Engineer: How does a small helical binder hold a surface where greasy side chains, charged groups and bare backbone lie side by side, each needing a different partner? The target is large ribosomal subunit protein uL24, and the binder has 63 residues.

Target sequence: MIKLKVKKGDEVVIITGKYKGKKGKVLKVFPEENTVVVSGVNLVKKHTKPNKMSEGGIITQESPIHISNIAHIDPKTGNPTKVAFKFLEDGSKVRVAKKSGEIIGKVGNNVKV

Starting binder: GYDREAVLKKLRKIERRAFSIMLDLDFIANQLTSKEKRNIVAEMYNDVDDLWIDVMRMIEHLE

Computed backbone of the complex, before any changes:
Amino acid sequence: MIKLKVKKGDEVVIITGKYKGKKGKVLKVFPEENTVVVSGVNLVKKHTKPNKMSEGGIITQESPIHISNIAHIDPKTGNPTKVAFKFLEDGSKVRVAKKSGEIIGKVGNNVKV
Amino acid sequence: GYDREAVLKKLRKIERRAFSIMLDLDFIANQLTSKEKRNIVAEMYNDVDDLWIDVMRMIEHLE
């Protein structure tokens, strides 16, 4: 199963569209849809209907953004970066910022011996 | 202009094929034990992933 290069908690910047240039943390990843929710980005108003448990109303929440519209922020330089998978000497799989070589984090679904 | 639906159909085929290649490369990289060989395969994966992202971006652009 493929693991997306983006994970919950990653720092990202929007690189296309209405929100270009906005930065935020990834709140949730939807791997089957290739979308993410980024804190403070793509806010939409949603009408909630009255029902047995609530009055209803208008709420503001983040809507998913497709992964093609974001870039990771290099933790060393603070600049937008592409991410590469790389295997370390101990066999662990990591994500690295492509230009700086800085490790962004581990991939949680790697094969262990 | 152009036949948008035909172009989108081809782009969606390319997207699915690129994803299938990435699955196979990920499987191969997980099977290999040599760090050198695993990283050669990882580079192939990273190249196809770049294409996959670009194809999805084009689909989004054309709707």
């Amino acid at each position: 199963m493929i693991k997306l290069k983006v994970k919950k908690g990653d720092e990202v910047v929007i690189i296309t569209g209405k929100y270009k240039g906005k930065k935020g943390k990834v709140l949730k990843v939807f791997p089957e849809e290739n979308t993410v929710v980024v804190s403070g980005v793509n806010l939409v108003k949603k009408h909630t209907k009255p029902n047995k448990m609530s009055e209803g109303g208008i709420i503001t929440q983040e809507s998913p953004i497709h992964i093609s519209n974001i870039a990771h922020i290099d933790p060393k330089t603070g600049n937008p970066t592409k991410v590469a998978f790389k295997f370390l000497e101990d066999g662990s799989k990591v994500r690295v910022a492509k230009k700086s070589g800085e490790i962004i984090g581990k991939v949680g679904n790697n094969v262990k011996v | 202009g152009y036949d948008r639906e035909a172009v989108l159909k081809k782009l969606r085929k390319i997207e699915r094929r690129a994803f299938s290649i990435m699955l196979d490369l990920d499987f191969i990289a997980n099977q290999l034990t040599s760090k050198e060989k695993r990283n050669i395969v990882a580079e192939m994966y990273n190249d196809v992933d770049d294409l996959w992202i670009d194809v999805m971006r084009m689909i989004e652009h054309l709707e």

Analyst: It has to repay each group for the water it displaces. Every structure and binding outcome here is computed rather than measured, a judgement drawn from a model's view of the interface. Each trial is compared with the reference, meaning the best design so far.

Engineer: What does N46E do, in the binder's second helix?

Analyst: It brings a large predicted loss. Binder Asn46 hydrogen-bonds to the target's Lys5 and Phe85 backbone while resting against its Ala84. The glutamate variant cannot be placed reliably, so its contacts are unknown. Glutamate is longer and lacks the amide's hydrogen-bond donor, which may spoil that fit.

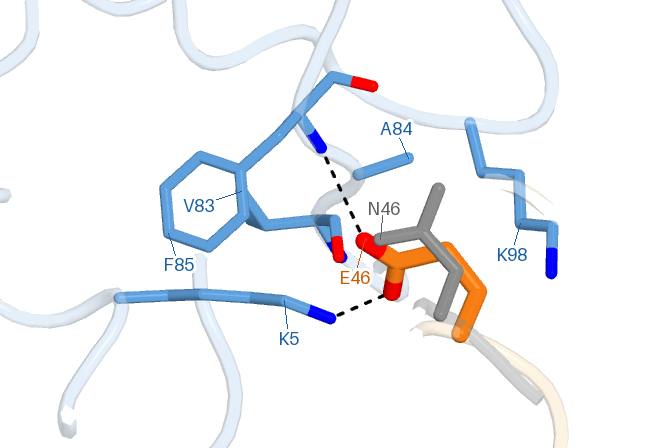
N46E is shown near target Lys5, Ala84 and Phe85, with the old side chain gray, the new one orange and target residues blue. Each close-up shows one of several predicted models, with close polar atoms joined by dashes; the description keeps to bonds found in a majority of the models.

Engineer: And L23Y, in the first helix?

Analyst: Computed binding is about the same, so the reference stays. Binder Leu23 lies against target Ile2, whereas tyrosine only grazes that residue and the neighbouring Met1. The larger ring seems to find little extra surface to cover.

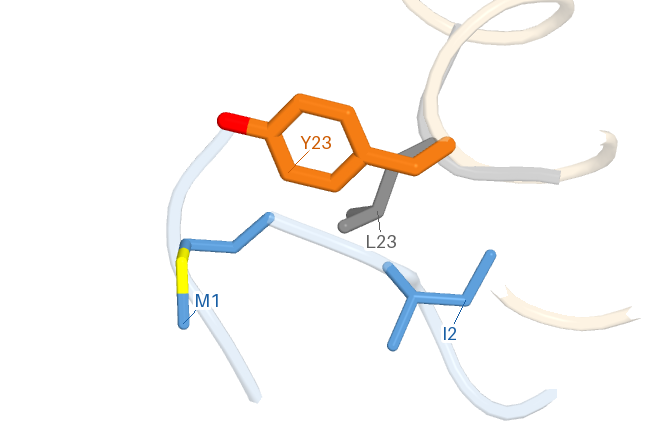
L23Y is shown beside target Met1 and Ile2.

Engineer: What about N30E, further along that helix?

Analyst: It is predicted to be harmless, with no gain, and is not kept. Binder Asn30 has no consistent partner on the target, and glutamate merely brushes target Phe87. A charge this peripheral can probably stay in water.

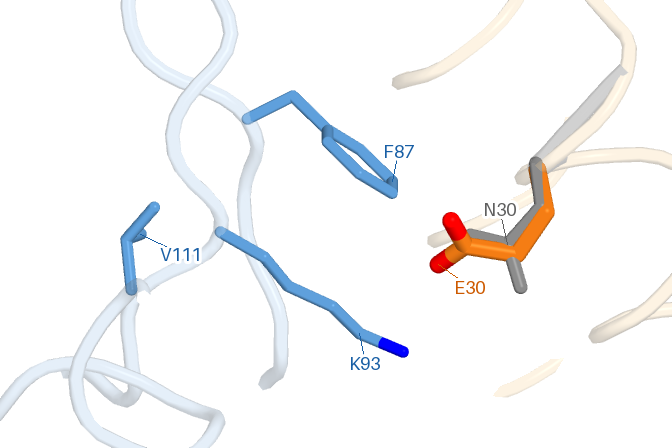
N30E appears with target Phe87, Lys93 and Val111.

Engineer: Y45W exchanges one aromatic for another in the second helix. How does it fare?

Analyst: The variant is predicted to bind more weakly. Binder Tyr45 nestles against target Ile2 and Phe85, but with tryptophan no dependable arrangement of the complex emerges. The fused rings may be too bulky or the wrong shape for this spot.

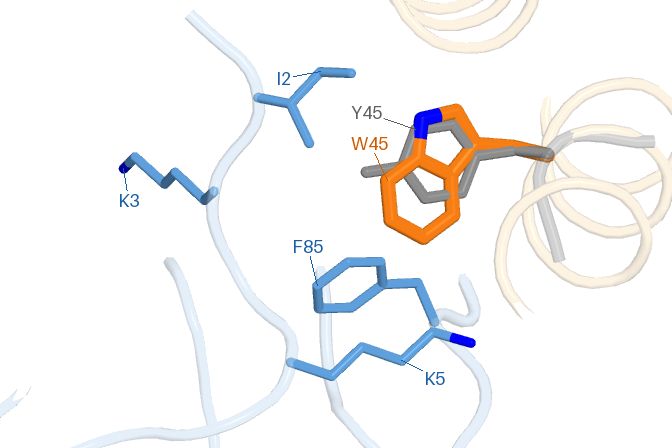
Y45W is drawn among target Ile2, Lys3, Lys5 and Phe85.

Engineer: What happens with K35L, near the start of the second helix?

Analyst: Computed binding goes up sharply, and this becomes the reference. Binder Lys35 touches target Leu88 and Glu89, forming a salt bridge with the latter. Leucine gives up the bridge, keeps both neighbours and also reaches target Phe87. Covering that ring plausibly outweighs an exposed ion pair, whose charges are already well served by water.

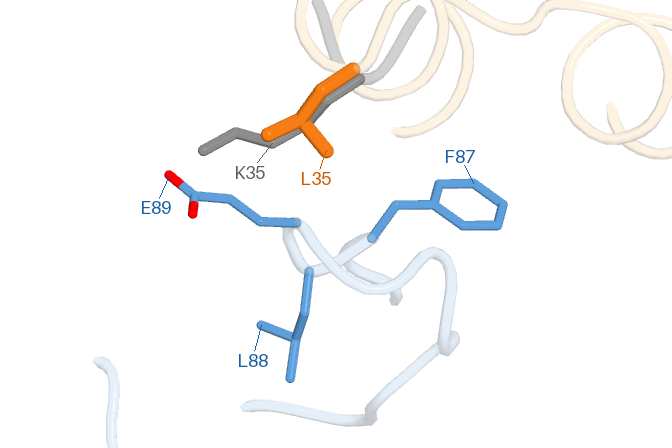
K35L is shown with target Phe87, Leu88 and Glu89.

Engineer: With Leu35 in the binder, what does A29E do in the first helix?

Analyst: Predicted binding hardly moves, so the reference keeps alanine. Both side chains touch target Phe87. Glutamate adds a salt bridge to target Lys93, but binder Asp26 loses its own bridge to that lysine, so one ion pair replaces another.

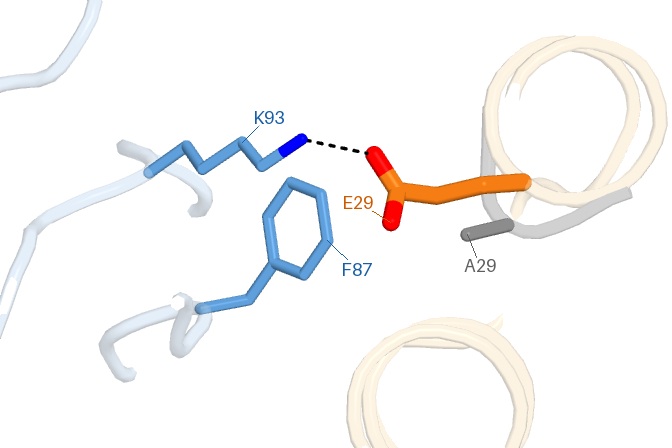
A29E appears beside target Phe87 and Lys93.

Engineer: How about R38F, in the second helix?

Analyst: That change is predicted to impair binding severely. Binder Arg38 leans on target Phe87, and the phenylalanine variant has no trustworthy docked position. Aromatic rings can pair well, but a rigid ring may be unable to follow the path of arginine's flexible chain.

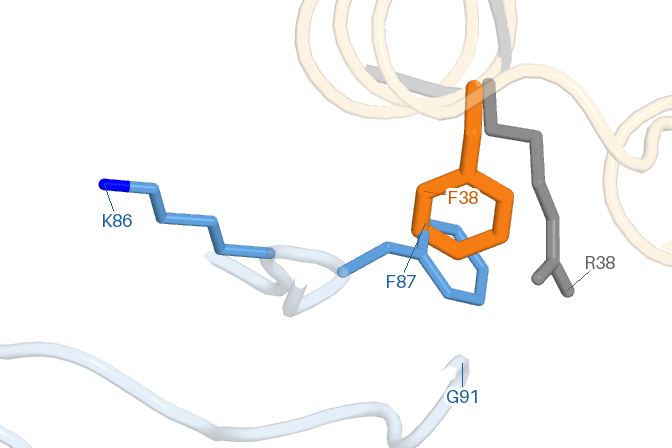
R38F is laid onto the earlier design's pose, near target Lys86, Phe87 and Gly91.

Engineer: L35E puts an acid near the start of that helix. What follows?

Analyst: Computed binding goes down. Glutamate still meets target Leu88 and Glu89, but it loses leucine's contact with target Phe87 and brings its negative charge close to that of Glu89. Both the uncovered ring and the repulsion probably contribute.

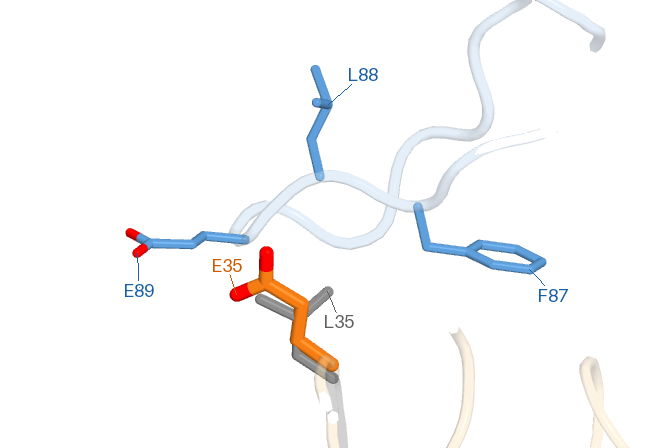
L35E is drawn with target Phe87, Leu88 and Glu89.

Engineer: And R38L, an aliphatic side chain in place of the arginine?

Analyst: It is a predicted loss. Leucine still touches target Phe87, but binder Ala29 no longer does, and binder Asp26 loses its salt bridge to target Lys93. This suggests that arginine helps seat the neighbouring helix, so a change can keep its local contact and still disturb others.

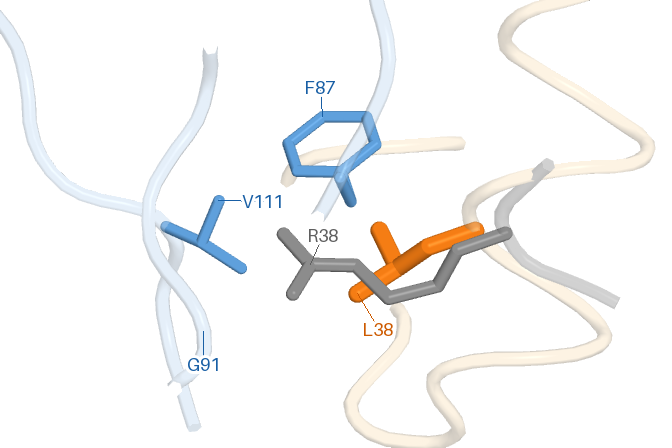
R38L is shown near target Phe87, Gly91 and Val111.

Engineer: What does E60L do, at the far end of the second helix?

Analyst: This variant is predicted to bind more tightly and becomes the reference. Binder Glu60 hydrogen-bonds to target Asn69, whereas leucine settles against target His66. Binder Met56 also loses touch with target Ile67. Nonpolar contact with the histidine ring appears to be worth more than what is surrendered.

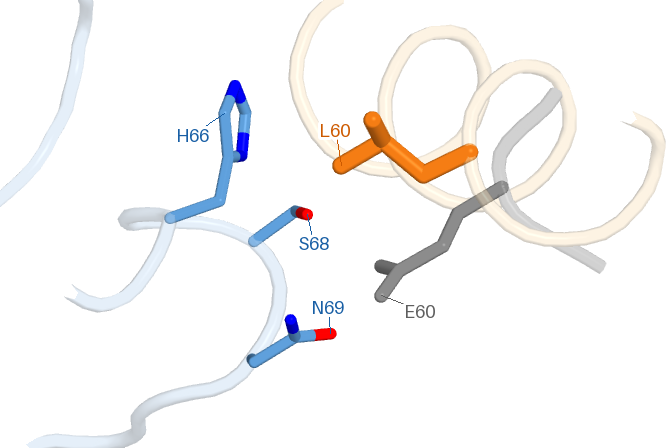
E60L appears with target His66, Ser68 and Asn69.

Engineer: F19E replaces a ring with a charge in the first helix. What is the result?

Analyst: Computed binding is essentially unchanged, and phenylalanine stays. Glutamate touches target Ile2 as the ring does, and binder Trp52 gains a contact with that same isoleucine. Glutamate's methylene groups, perhaps helped by the tryptophan, may provide enough cover there.

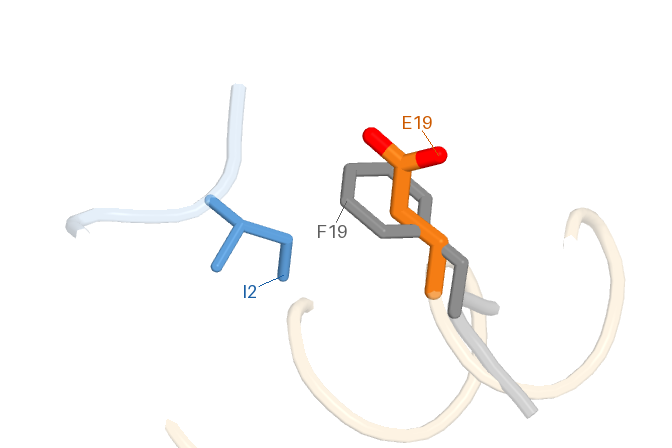
F19E is drawn beside target Ile2.

Engineer: How does R38H compare with the reference?

Analyst: It is predicted to bind far more weakly. Histidine retains arginine's contact with target Phe87 and adds one with target Val111, so the contacts do not explain the drop. Since phenylalanine and leucine also fall short, arginine's reach, flexibility or positive charge may matter, though these trials cannot separate them.

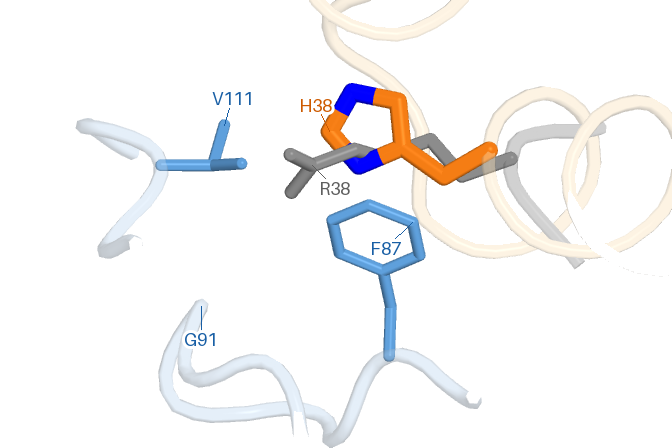
R38H is shown with target Phe87, Gly91 and Val111.

Engineer: What does A29E do in a binder carrying both Leu35 and Leu60?

Analyst: Here it is a predicted gain, and it joins the reference. As before, glutamate keeps alanine's contact with target Phe87 and takes over the salt bridge to target Lys93 from binder Asp26. Only E60L distinguishes this background from the earlier one, and the contacts do not reveal why the outcome differs. The benefit is best read as dependent on context.

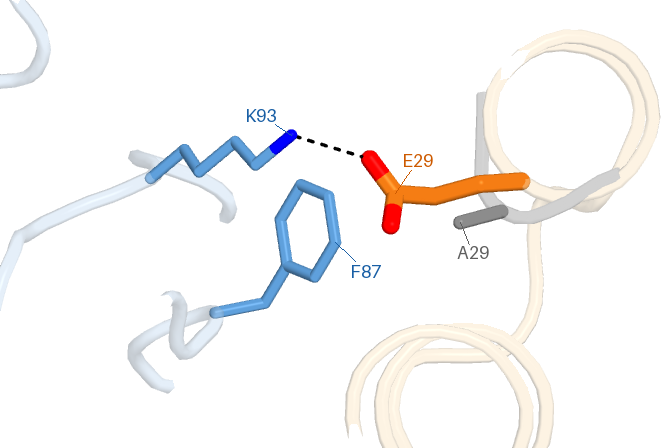
A29E is drawn next to target Phe87 and Lys93.

Engineer: N46Q lengthens a second-helix amide by one carbon. What does that do?

Analyst: Computed binding goes down steeply. The variant has no reliable placement to compare with asparagine's hydrogen bonds to the target's Lys5 and Phe85 backbone. Glutamine offers the same donor and acceptor, which points to geometry: a backbone partner can hardly move to accommodate a longer side chain.

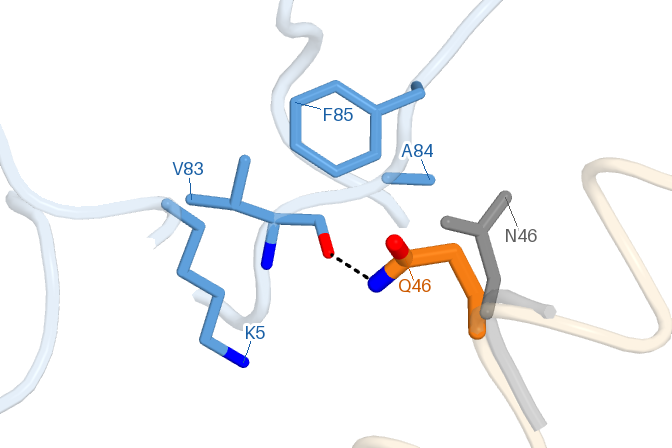
N46Q appears among target Lys5, Val83, Ala84 and Phe85.

Engineer: And M22I, in the first helix?

Analyst: It is predicted to be harmful. Isoleucine touches target Ile2 as methionine does, but binder Phe19 parts from target Val113, and binder Leu23 from target Met1. Branching close to the backbone may shift how this helix meets the ends of the target chain.

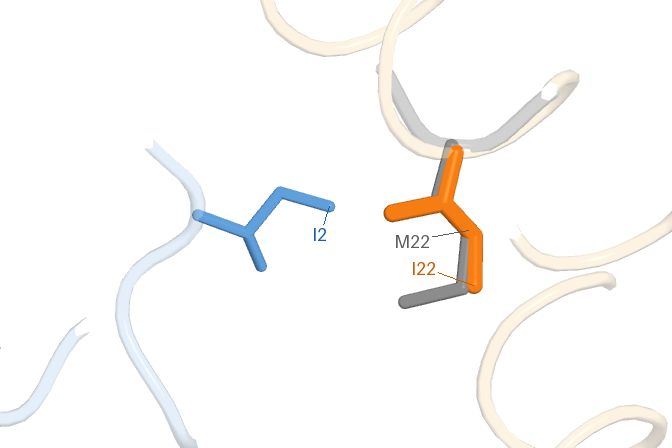
M22I is shown beside target Ile2.

Engineer: What about L35N, a small neutral amide in the second helix?

Analyst: The change is predicted to impair binding. Asparagine hydrogen-bonds to the backbone of target Leu88 and Glu89 but lacks leucine's contact with target Phe87. Binder Phe19 also loses target Lys112 and Val113, and binder Leu23 loses target Met1. The new hydrogen bonds, which replace bonds to water, apparently cannot repay the lost packing.

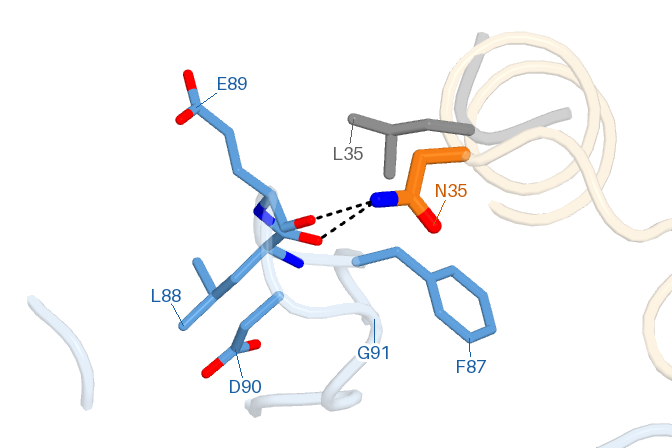
L35N is drawn along the target stretch from Phe87 to Gly91.

Engineer: How does N46F fare, with a ring replacing the amide?

Analyst: The predicted loss is large. Phenylalanine's side chain cannot make asparagine's hydrogen bonds to target Lys5 and Phe85, and the modelled complex is too uncertain to assign new contacts. Taken with glutamate and glutamine, this suggests that the position needs both small size and precisely placed polar atoms.

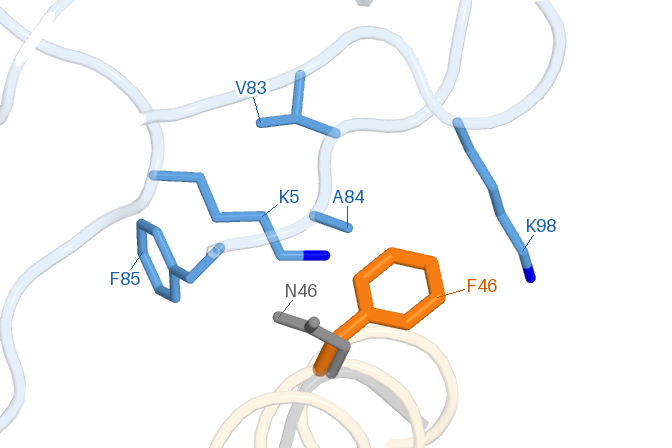
N46F appears near target Lys5, Ala84, Phe85 and Lys98.

Engineer: Which design comes out best overall?

Analyst: The one carrying K35L, E60L and A29E. It is predicted to bind far more tightly than the start, and its interface is modelled with confidence.

Final binder: GYDREAVLKKLRKIERRAFSIMLDLDFIENQLTSLEKRNIVAEMYNDVDDLWIDVMRMILHLE

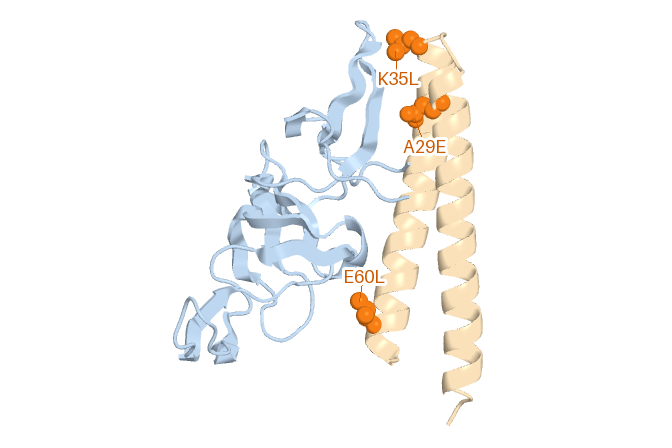
The whole final complex shows the target in pale blue and the binder in pale orange, with binder Glu29, Leu35 and Leu60 as orange spheres.

Engineer: So what does this target want from a binder?

Analyst: The predictions favor a second helix with a precise polar centre and nonpolar contacts at both ends. At the centre, binder Asn46 meets the target's Lys5 and Phe85 backbone, and binder Tyr45 is preferred to tryptophan beside it. At the ends, binder Leu35 covers target Phe87 and binder Leu60 meets target His66. Target Phe87 also draws in binder Arg38, Asn39 and Ala42. Binder Asp49 and Asp50 pair with target Lys5 and Lys98, although no trial tests those bridges.

On the binder's first helix, the predictions favor unbranched Met22 against target Ile2 and, in the Leu60 background, Glu29 near target Lys93. Binder positions 19, 23 and 30 tolerate the one change tried at each. What the predictions advise against in the binder is a charged or polar side chain at 35, a ring or leucine at 38, isoleucine at 22, extra bulk at 45, and replacing Asn46, even with something as similar as glutamine.